Side-chain edits in a nanobody modelled against a HIT family protein

The starting design is a nanobody that sits against a HIT family protein from the Terrabacteria group, using all three complementarity-determining regions (CDRs) and part of its framework.

Target sequence: MNDCIFCKIIKGDIPSYTVYENDDVKAFLDTNPNADGHVLVVPKTHYENLFDTPDEMLTKMIDTIKTEIYPLLKEKLHVDGLTICQNNFHGQEVKHFHIHLIPRYKQDAFKCTFDESQVHPVADTYEKLKD

Starting nanobody: QVQLVESGGGLVQPGGSLRLSCAASGFSFKNSFMTWVRQAPGKGPEWIAFIMPNGDAGYDDSTKGRFTISRDNAKNTLYLQMTSLKPEDTALYYCAKYIISYGSGDGVEIEYRGPGTQVTVSS

Here is the predicted structure of the unmutated complex.
């Protein structure tokens, strides 16, 4: 596949379980979810990452999450919480801006795990940032 | 022992038709997102048709209108009906189970694939 996968989903060339859609935003279920109701929220215009996305579009996406998608998840799936994450550059495999909505349920065992061997003393890091 | 076994390939004249089948076992076919991928010599893989568990399908522009993906969940079988075949459709065709993104690892990934069946379109 030589084009953006998310653009093909937006176009309908790749089918999706669409949760919400308007002129600017499409939201669909992750096919390999971390939790029931794991949603991907994408702008219909192709921007590569957070830093490439206009503030106006970011506002539309956040408004959509707050007013349309989260209320639906809460009403239909009775979610107890919501983890929102967004990857840029390293860790971002699809170069089309997208936000993960990962519902949280009481008693879940959700964890983020990172390679702690790469972490240096906090004071050393601070000195690098200060100059 | 996940198995995906394709059949129905062969040699066909331009303008002809073929129906590919993919027999699946060792996983929950009825709950799986399935795709047909083709690979011609010297080229990278091309995802040509996608189908969700409920039967909703999508197609790449190059094959839209000529190819039809379908599934029979009772028989654990995926199909690709090809019509109006062209020489550029010559490739190894394989079926695959795919996933689209999760957590911190985004993208389309092939979870399982078969060995493929050869389709050759030649006069």
């Amino acid at each position: 596949m030589n084009d953006c996968i998310f653009c093909k989903i937006i176009k309908g060339d790749i089918p999706s379980y669409t949760v919400y859609e308007n002129d600017d935003v499409k939201a669909f279920l992750d096919t390999n979810p971390n939790a029931d109701g794991h949603v991907l929220v994408v702008p219909k215009t192709h921007y590569e990452n957070l830093f490439d996305t206009p503030d106006e579009m970011l506002t539309k996406m956040i408004d959509t999450i707050k007013t349309e998608i989260y209320p639906l998840l809460k009403e239909k799936l009775h979610v107890d919480g919501l983890t929102i994450c967004q990857n840029n550059f390293h860790g971002q495999e699809v170069k089309h801006f997208h936000i993960h909505l990962i519902p949280r349920y009481k008693q879940d065992a959700f964890k983020c795990t990172f390679d702690e061997s790469q972490v240096h003393p906090v004071a050393d890091t601070y000195e690098k940032l200060k100059d | 022992q996940v198995q995906l076994v394709e059949s129905g390939g062969g040699l066909v004249q331009p303008g002809g038709s073929l129906r590919l089948s993919c027999a699946a076992s060792g996983f929950s076919f009825k709950n799986s997102f399935m795709t047909w991928v083709r690979q011609a010599p010297g080229k990278g893989p091309e995802w040509i048709a996608f189908i969700m568990p409920n039967g909703d399908a999508g197609y790449d522009d190059s094959t839209k209108g000529r190819f039809t993906i379908s599934r029979d969940n009772a028989k654990n079988t995926l199909y690709l009906q090809m019509t109006s075949l062209k020489p550029e459709d010559t490739a190894l065709y394989y079926c695959a189970k795919y996933i689209i993104s999760y957590g911190s690892g985004d993208g389309v990934e092939i979870e399982y694939r078969g060995p493929g069946t050869q389709v050759t379109v030649s006069s």

Numbering runs sequentially along each chain and follows no antibody scheme. In CDR1, Phe33 rests on target Tyr17 and Thr31. In CDR2, Phe50 and Met52 cover the target loop from Ile14 to Tyr17, and Tyr59 makes a backbone hydrogen bond with target Asp13. Framework residues Asp61 and Lys64 form salt bridges with target Lys11 and Asp13, respectively, while CDR3 reaches target Ile5, Asp30, Thr31 and His98. All structures are predicted, and each effect reflects a computed assessment of the interface rather than a measurement.

The Gly103Arg edit in CDR3 is predicted to be neutral for affinity. Glycine grazes target Asn87 and His100, and arginine only brushes target Asn34 and Glu93, forming no salt bridge. The starting design remains the current lead.

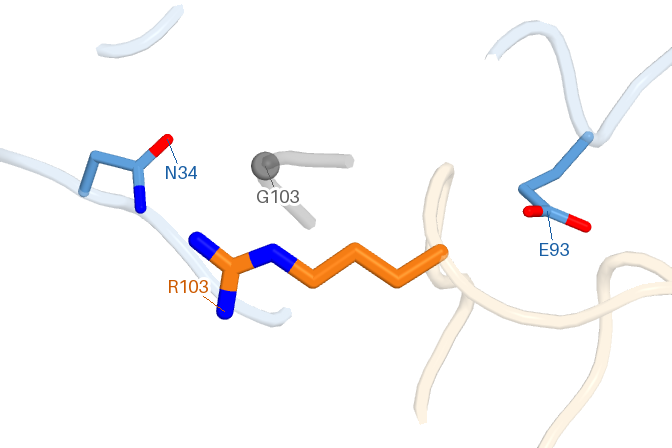
Gly103Arg near target Asn34 and Glu93, with the old residue in gray, the new in orange and target residues in blue. In every panel, a dashed line is a polar contact in that particular model; the discussion ignores those that don't recur across predictions.

The expected consequence of Phe33Trp+Gly105Glu is weakened binding. The pair enlarges the ring lying on target Tyr17 and Thr31 and adds an acid to CDR3 near target Glu93. The variant cannot be placed reliably, so neither edit can be singled out.

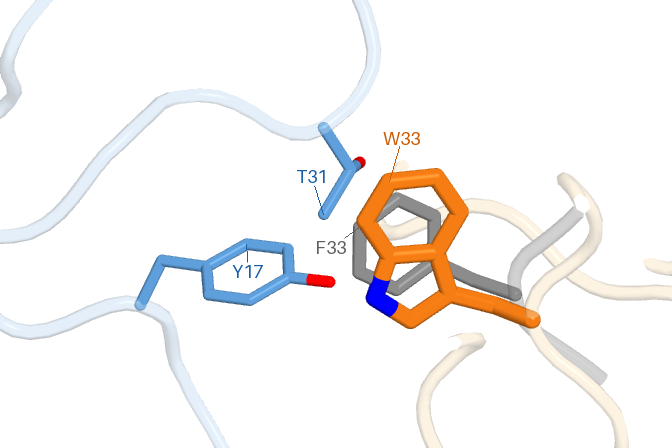
Phe33Trp beside target Tyr17 and Thr31.

For Gly58Ile, modelled affinity is far lower than that of the current lead. This CDR2 glycine lies just within reach of target Gly12, Asp13 and Pro15. No dependable arrangement emerges with isoleucine, plausibly because a branched side chain has no room so close to the loop.

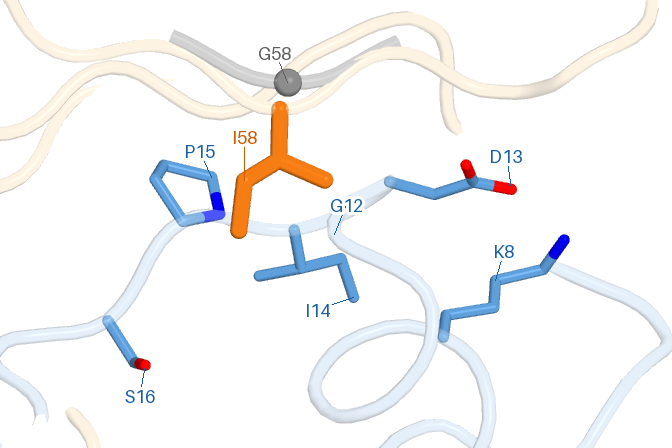
Gly58Ile overlaid on the earlier pose, near target Gly12, Asp13 and Pro15.

Carrying Ile100Ser+Asp106Asn, the binder is predicted to interact far more weakly. In the current lead, the Ile100 backbone hydrogen-bonds to target Thr31, and Asp106 to target His98. The variant's placement is uncertain. Both bonds remain chemically possible, so the loss may reflect missing hydrophobic bulk, missing charge or both.

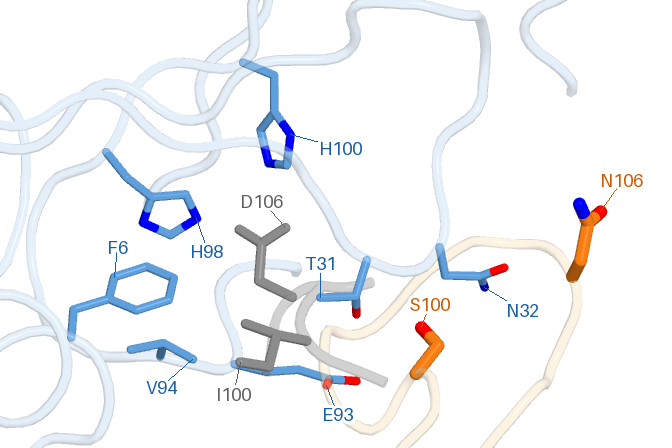
Ile100Ser+Asp106Asn overlaid on the earlier pose, with target Thr31 and His98 among the surrounding residues.

Gly103Arg+Gly105Glu leaves the binder about as potent as the current lead in prediction. Arg103 skims target Glu93, while Glu105 brings a like charge close to that residue, which glycine scarcely reached. Neither gains a clearly favorable contact, and the pair is not kept.

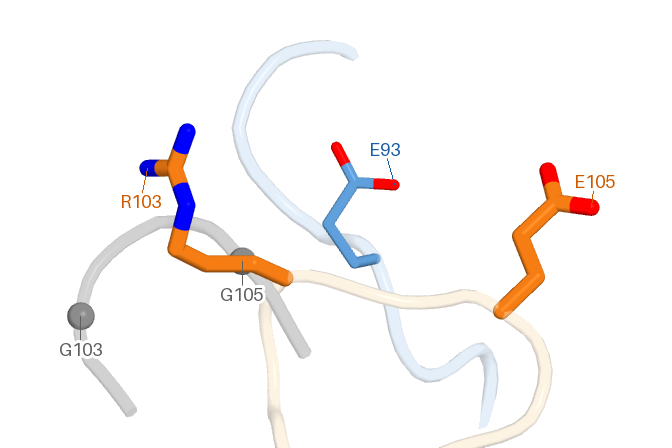
Gly103Arg+Gly105Glu around target Glu93.

The Phe33Tyr+Phe50Thr edits sharply reduce computed affinity, leaving no trustworthy bound structure. One adds a hydroxyl to the ring on target Tyr17 and Thr31, and the other removes the ring covering target Ile14 and Pro15. Threonine is probably too small and polar for that patch, although its effect is not isolated.

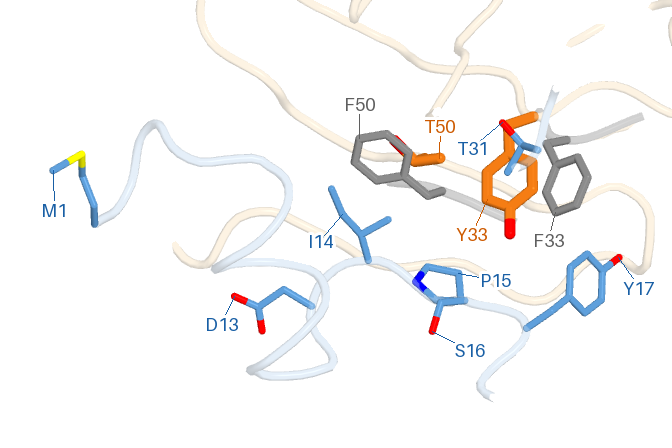
Phe33Tyr+Phe50Thr with target Ile14, Pro15, Tyr17 and Thr31.

The predicted result of Phe50Thr+Gly105Asp is greatly weakened binding. The ring over target Ile14 and Pro15 is again removed, now alongside a new acid near target Glu93, and the binding mode is unresolved. Two large losses sharing Phe50Thr suggest, without proving, that this aromatic packing matters.

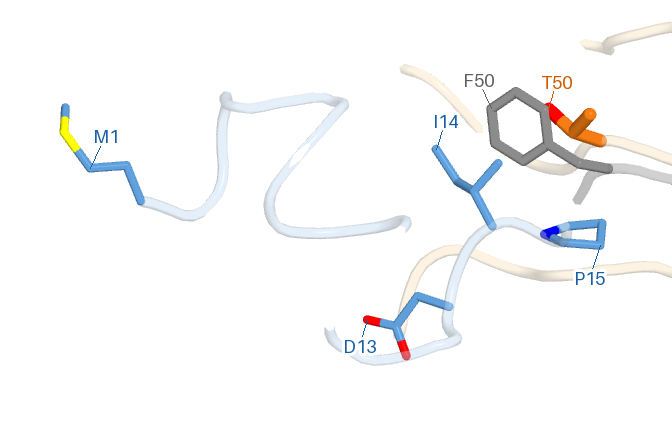
Phe50Thr facing target Asp13, Ile14 and Pro15.

With Gly103Asp, modelled affinity is higher than that of the current lead. Aspartate gives up glycine's faint contacts with target Asn87 and His100 and finds no stable partner, while binder Asn54 newly settles against target Tyr17. The local contacts do not explain the gain, which may arise indirectly through loop shape. This variant becomes the current lead.

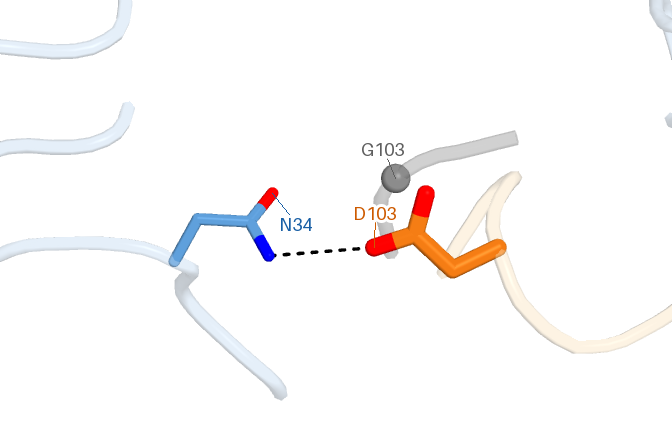
Gly103Asp shown with target Asn34.

Carrying Tyr98Val+Gly105Glu, the binder forms a stronger predicted interaction than the current lead. Val98 loses tyrosine's light contact with target Ile14 and Pro15. Where glycine only grazed target Glu93, Glu105 lies along target Val94 and Lys95, hydrogen-bonds to the latter's backbone, and pairs its own backbone with that of target Ile5.

Elsewhere, binder Tyr102 gains packing against target Ile9 and Thr31, and the Tyr59 backbone bond moves from target Asp13 to Gly12. Binder Phe33 releases target Thr31, and binder Asn54 leaves target Tyr17. The interface appears to reseat, and since earlier variants containing Gly105Glu bring no gain, glutamate alone cannot be credited. Both edits are carried forward.

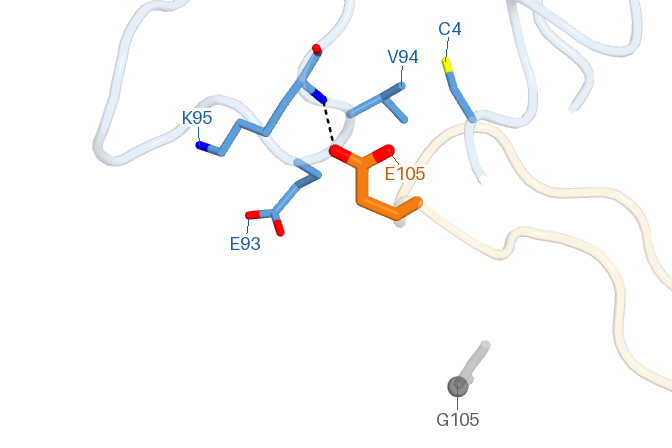
Gly105Glu among target Cys4, Glu93, Val94 and Lys95.

Phe33Val is expected to render the binder far less potent. Phenylalanine leans on target Tyr17, whereas valine holds no lasting contact. Hydrophobic character alone seems insufficient here without the reach of a ring.

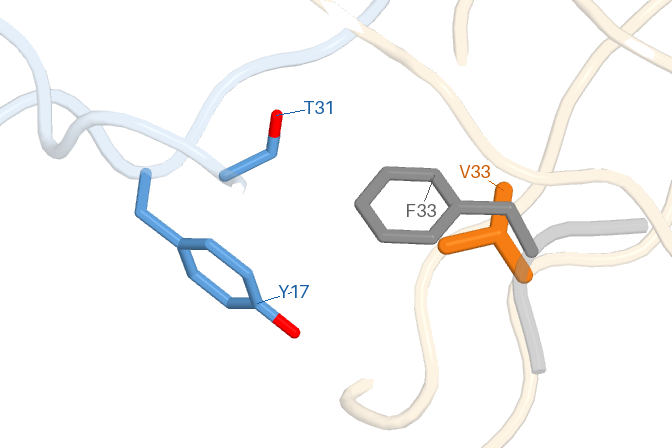
Phe33Val near target Tyr17 and Thr31.

The Phe33Trp edit enhances predicted affinity and joins the current lead. Packing shifts from target Tyr17 to Pro15, and a broad indole is a good partner for a proline ring. The same edit with Gly105Glu fares worse on the starting design, so the benefit probably depends on Val98, Asp103 or both.

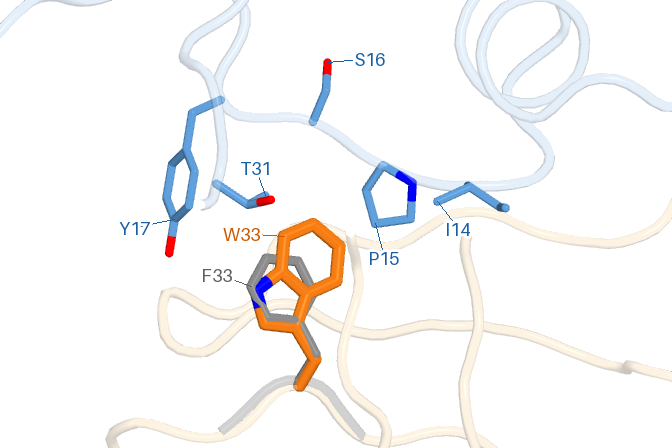
Phe33Trp with target Ile14, Pro15, Ser16, Tyr17 and Thr31.

The computed consequence of Asn31Asp is preserved binding. Neither residue at this CDR1 position engages the target consistently, so the added charge presumably has little to act on. Asn31 is retained.

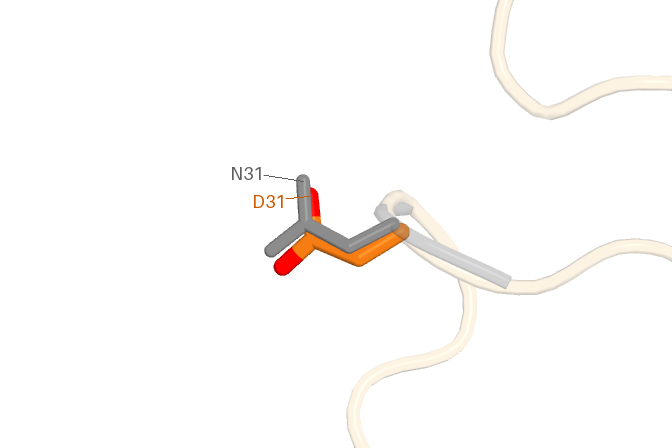
Asn31Asp, with no target residue close enough to be drawn.

For Glu105Tyr, expected affinity is lower than that of the current lead. The backbone bond with target Ile5 survives, but the ring lies against target Asp3 and Cys4, abandoning Val94 and Lys95. This suggests that glutamate's packing and its hydrogen bond to the target Lys95 backbone are worth more than the new aromatic contacts.

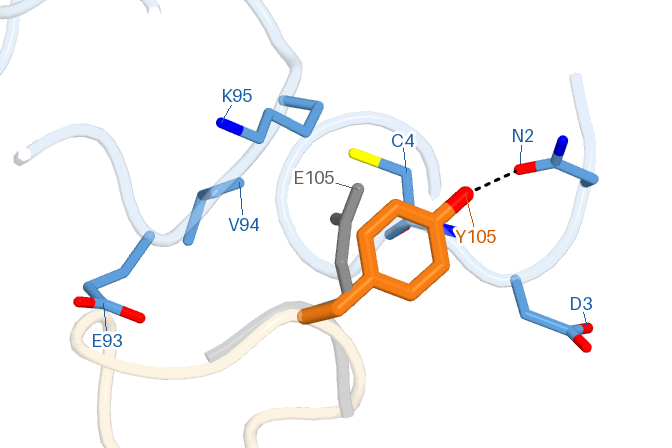
Glu105Tyr with target Asp3, Cys4, Val94 and Lys95.

Carrying Asp103Arg, the binder has a modelled interaction that roughly matches the current lead's. Aspartate merely brushes target Glu93. Arginine packs against it, forms salt bridges with it and target Asp30, and hydrogen-bonds to the backbone of target Asn32. The cost of desolvating and ordering a long, charged side chain may offset these contacts. Asp103 stays.

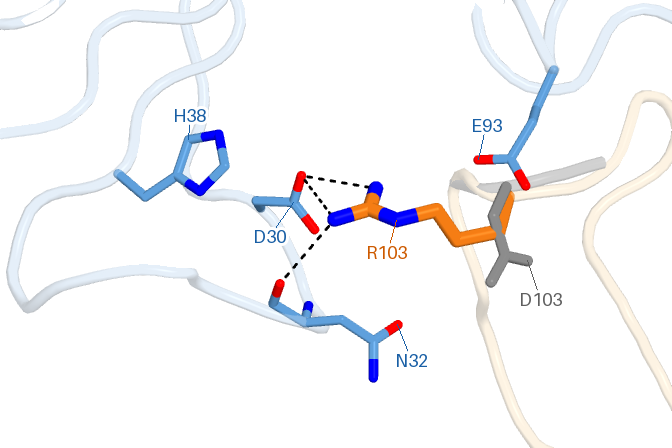
Asp103Arg among target Asp30, Asn32, His38 and Glu93.

Ile100Ser+Tyr102His is predicted to make the binder far less potent, and its position on the target becomes uncertain. Tyr102 occupies a largely hydrophobic site formed by target Ile5, Phe6, Ile9, Phe28, Asp30, Thr31 and Leu40, which a smaller, more polar histidine would probably fill poorly. However, Ile100Ser alters the residue bonded to target Thr31 and also appears in an earlier large loss, so either edit could be responsible.

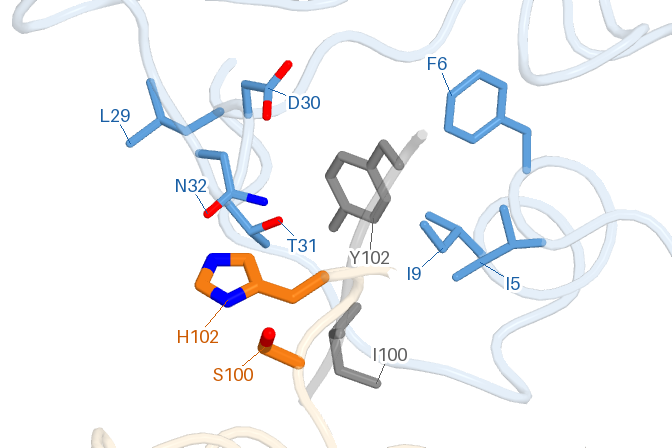
Ile100Ser+Tyr102His overlaid on the earlier pose, near target Ile5, Phe6, Ile9, Asp30 and Thr31.

The Pro53Ile edit reduces computed affinity. Both residues make only glancing contact with target Tyr17, so contacts do not account for the loss. Proline may help hold CDR2 in shape beside Met52.

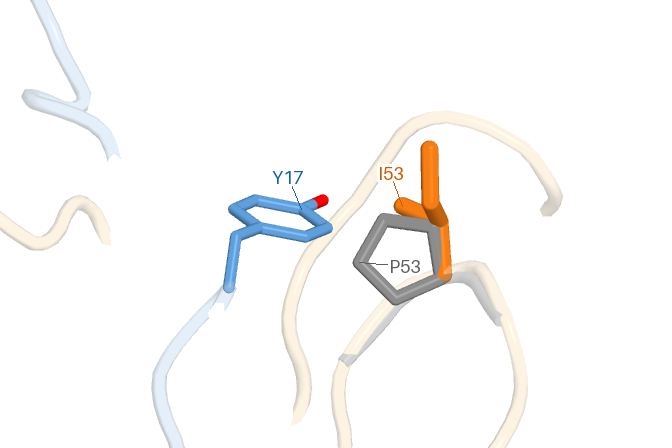
Pro53Ile beside target Tyr17.

The predicted outcome of Asp103Ser is essentially unchanged binding. Serine, like aspartate, only skirts target Glu93, while binder Tyr59 regains its backbone bond with target Asp13. Negative charge at position 103 therefore seems dispensable, and the current lead stands.

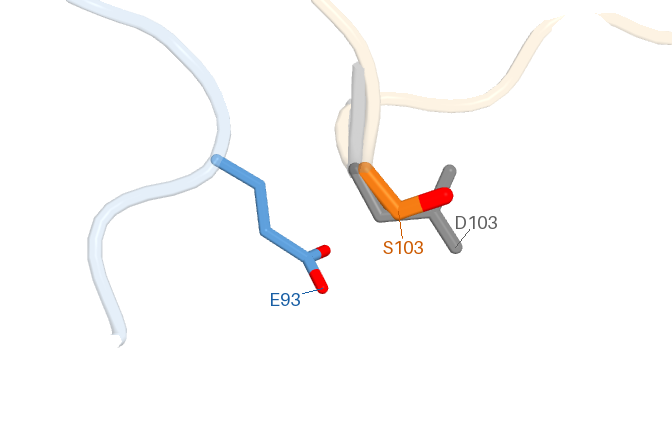
Asp103Ser near target Glu93.

With Ser104Met, modelled affinity is similar to that of the current lead. Both side chains sit at the fringe of target Ile5, Glu93 and Val94, and methionine's extra length yields no firm packing. The edit is not adopted.

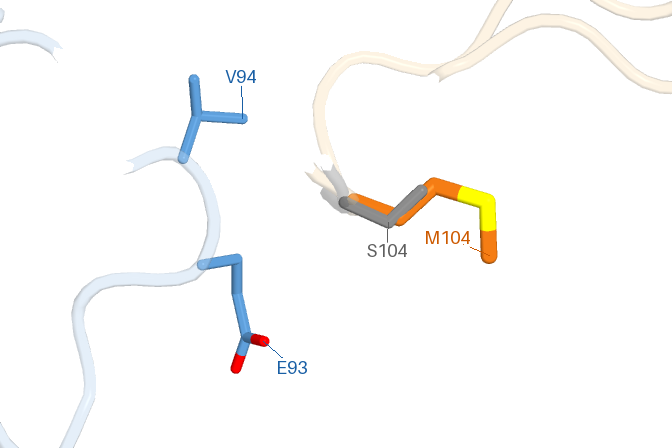
Ser104Met alongside target Glu93 and Val94.

The best design overall carries Phe33Trp+Tyr98Val+Gly103Asp+Gly105Glu. Its interface is modelled with confidence, and it is predicted to bind far better than the starting design.

Final nanobody: QVQLVESGGGLVQPGGSLRLSCAASGFSFKNSWMTWVRQAPGKGPEWIAFIMPNGDAGYDDSTKGRFTISRDNAKNTLYLQMTSLKPEDTALYYCAKVIISYDSEDGVEIEYRGPGTQVTVSS

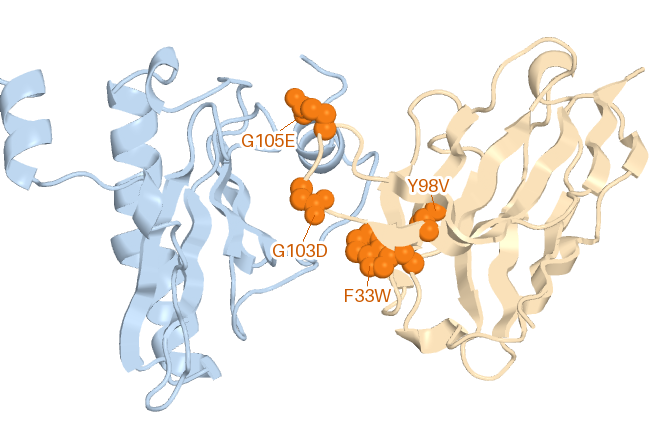
The final complex, with the target in pale blue, the binder in pale orange and side chains that differ from the start as orange spheres.

On this target, the predictions favor broad nonpolar packing supported by backbone hydrogen bonds. The target loop from Ile14 to Tyr17 is best covered by a large aromatic residue at binder position 33, together with Phe50 and Met52, while binder Tyr102 fills the site around target Phe6 and Ile9. Binder Tyr59, Ile100 and Glu105 bond through their backbones to target Gly12, Thr31 and Ile5, respectively. In the company of Val98 and Asp103, glutamate at 105 also reaches target Val94 and Lys95.

The predictions disfavor a small side chain at binder position 33, isoleucine in place of Gly58 or Pro53, and tyrosine at 105. On the evidence of paired edits only, they also disfavor smaller, polar replacements at 50, 100 and 102. Binder positions 31 and 104 tolerate the edits tried, and 103 accepts aspartate, serine or arginine in the final setting, where additional salt bridges bring no predicted gain.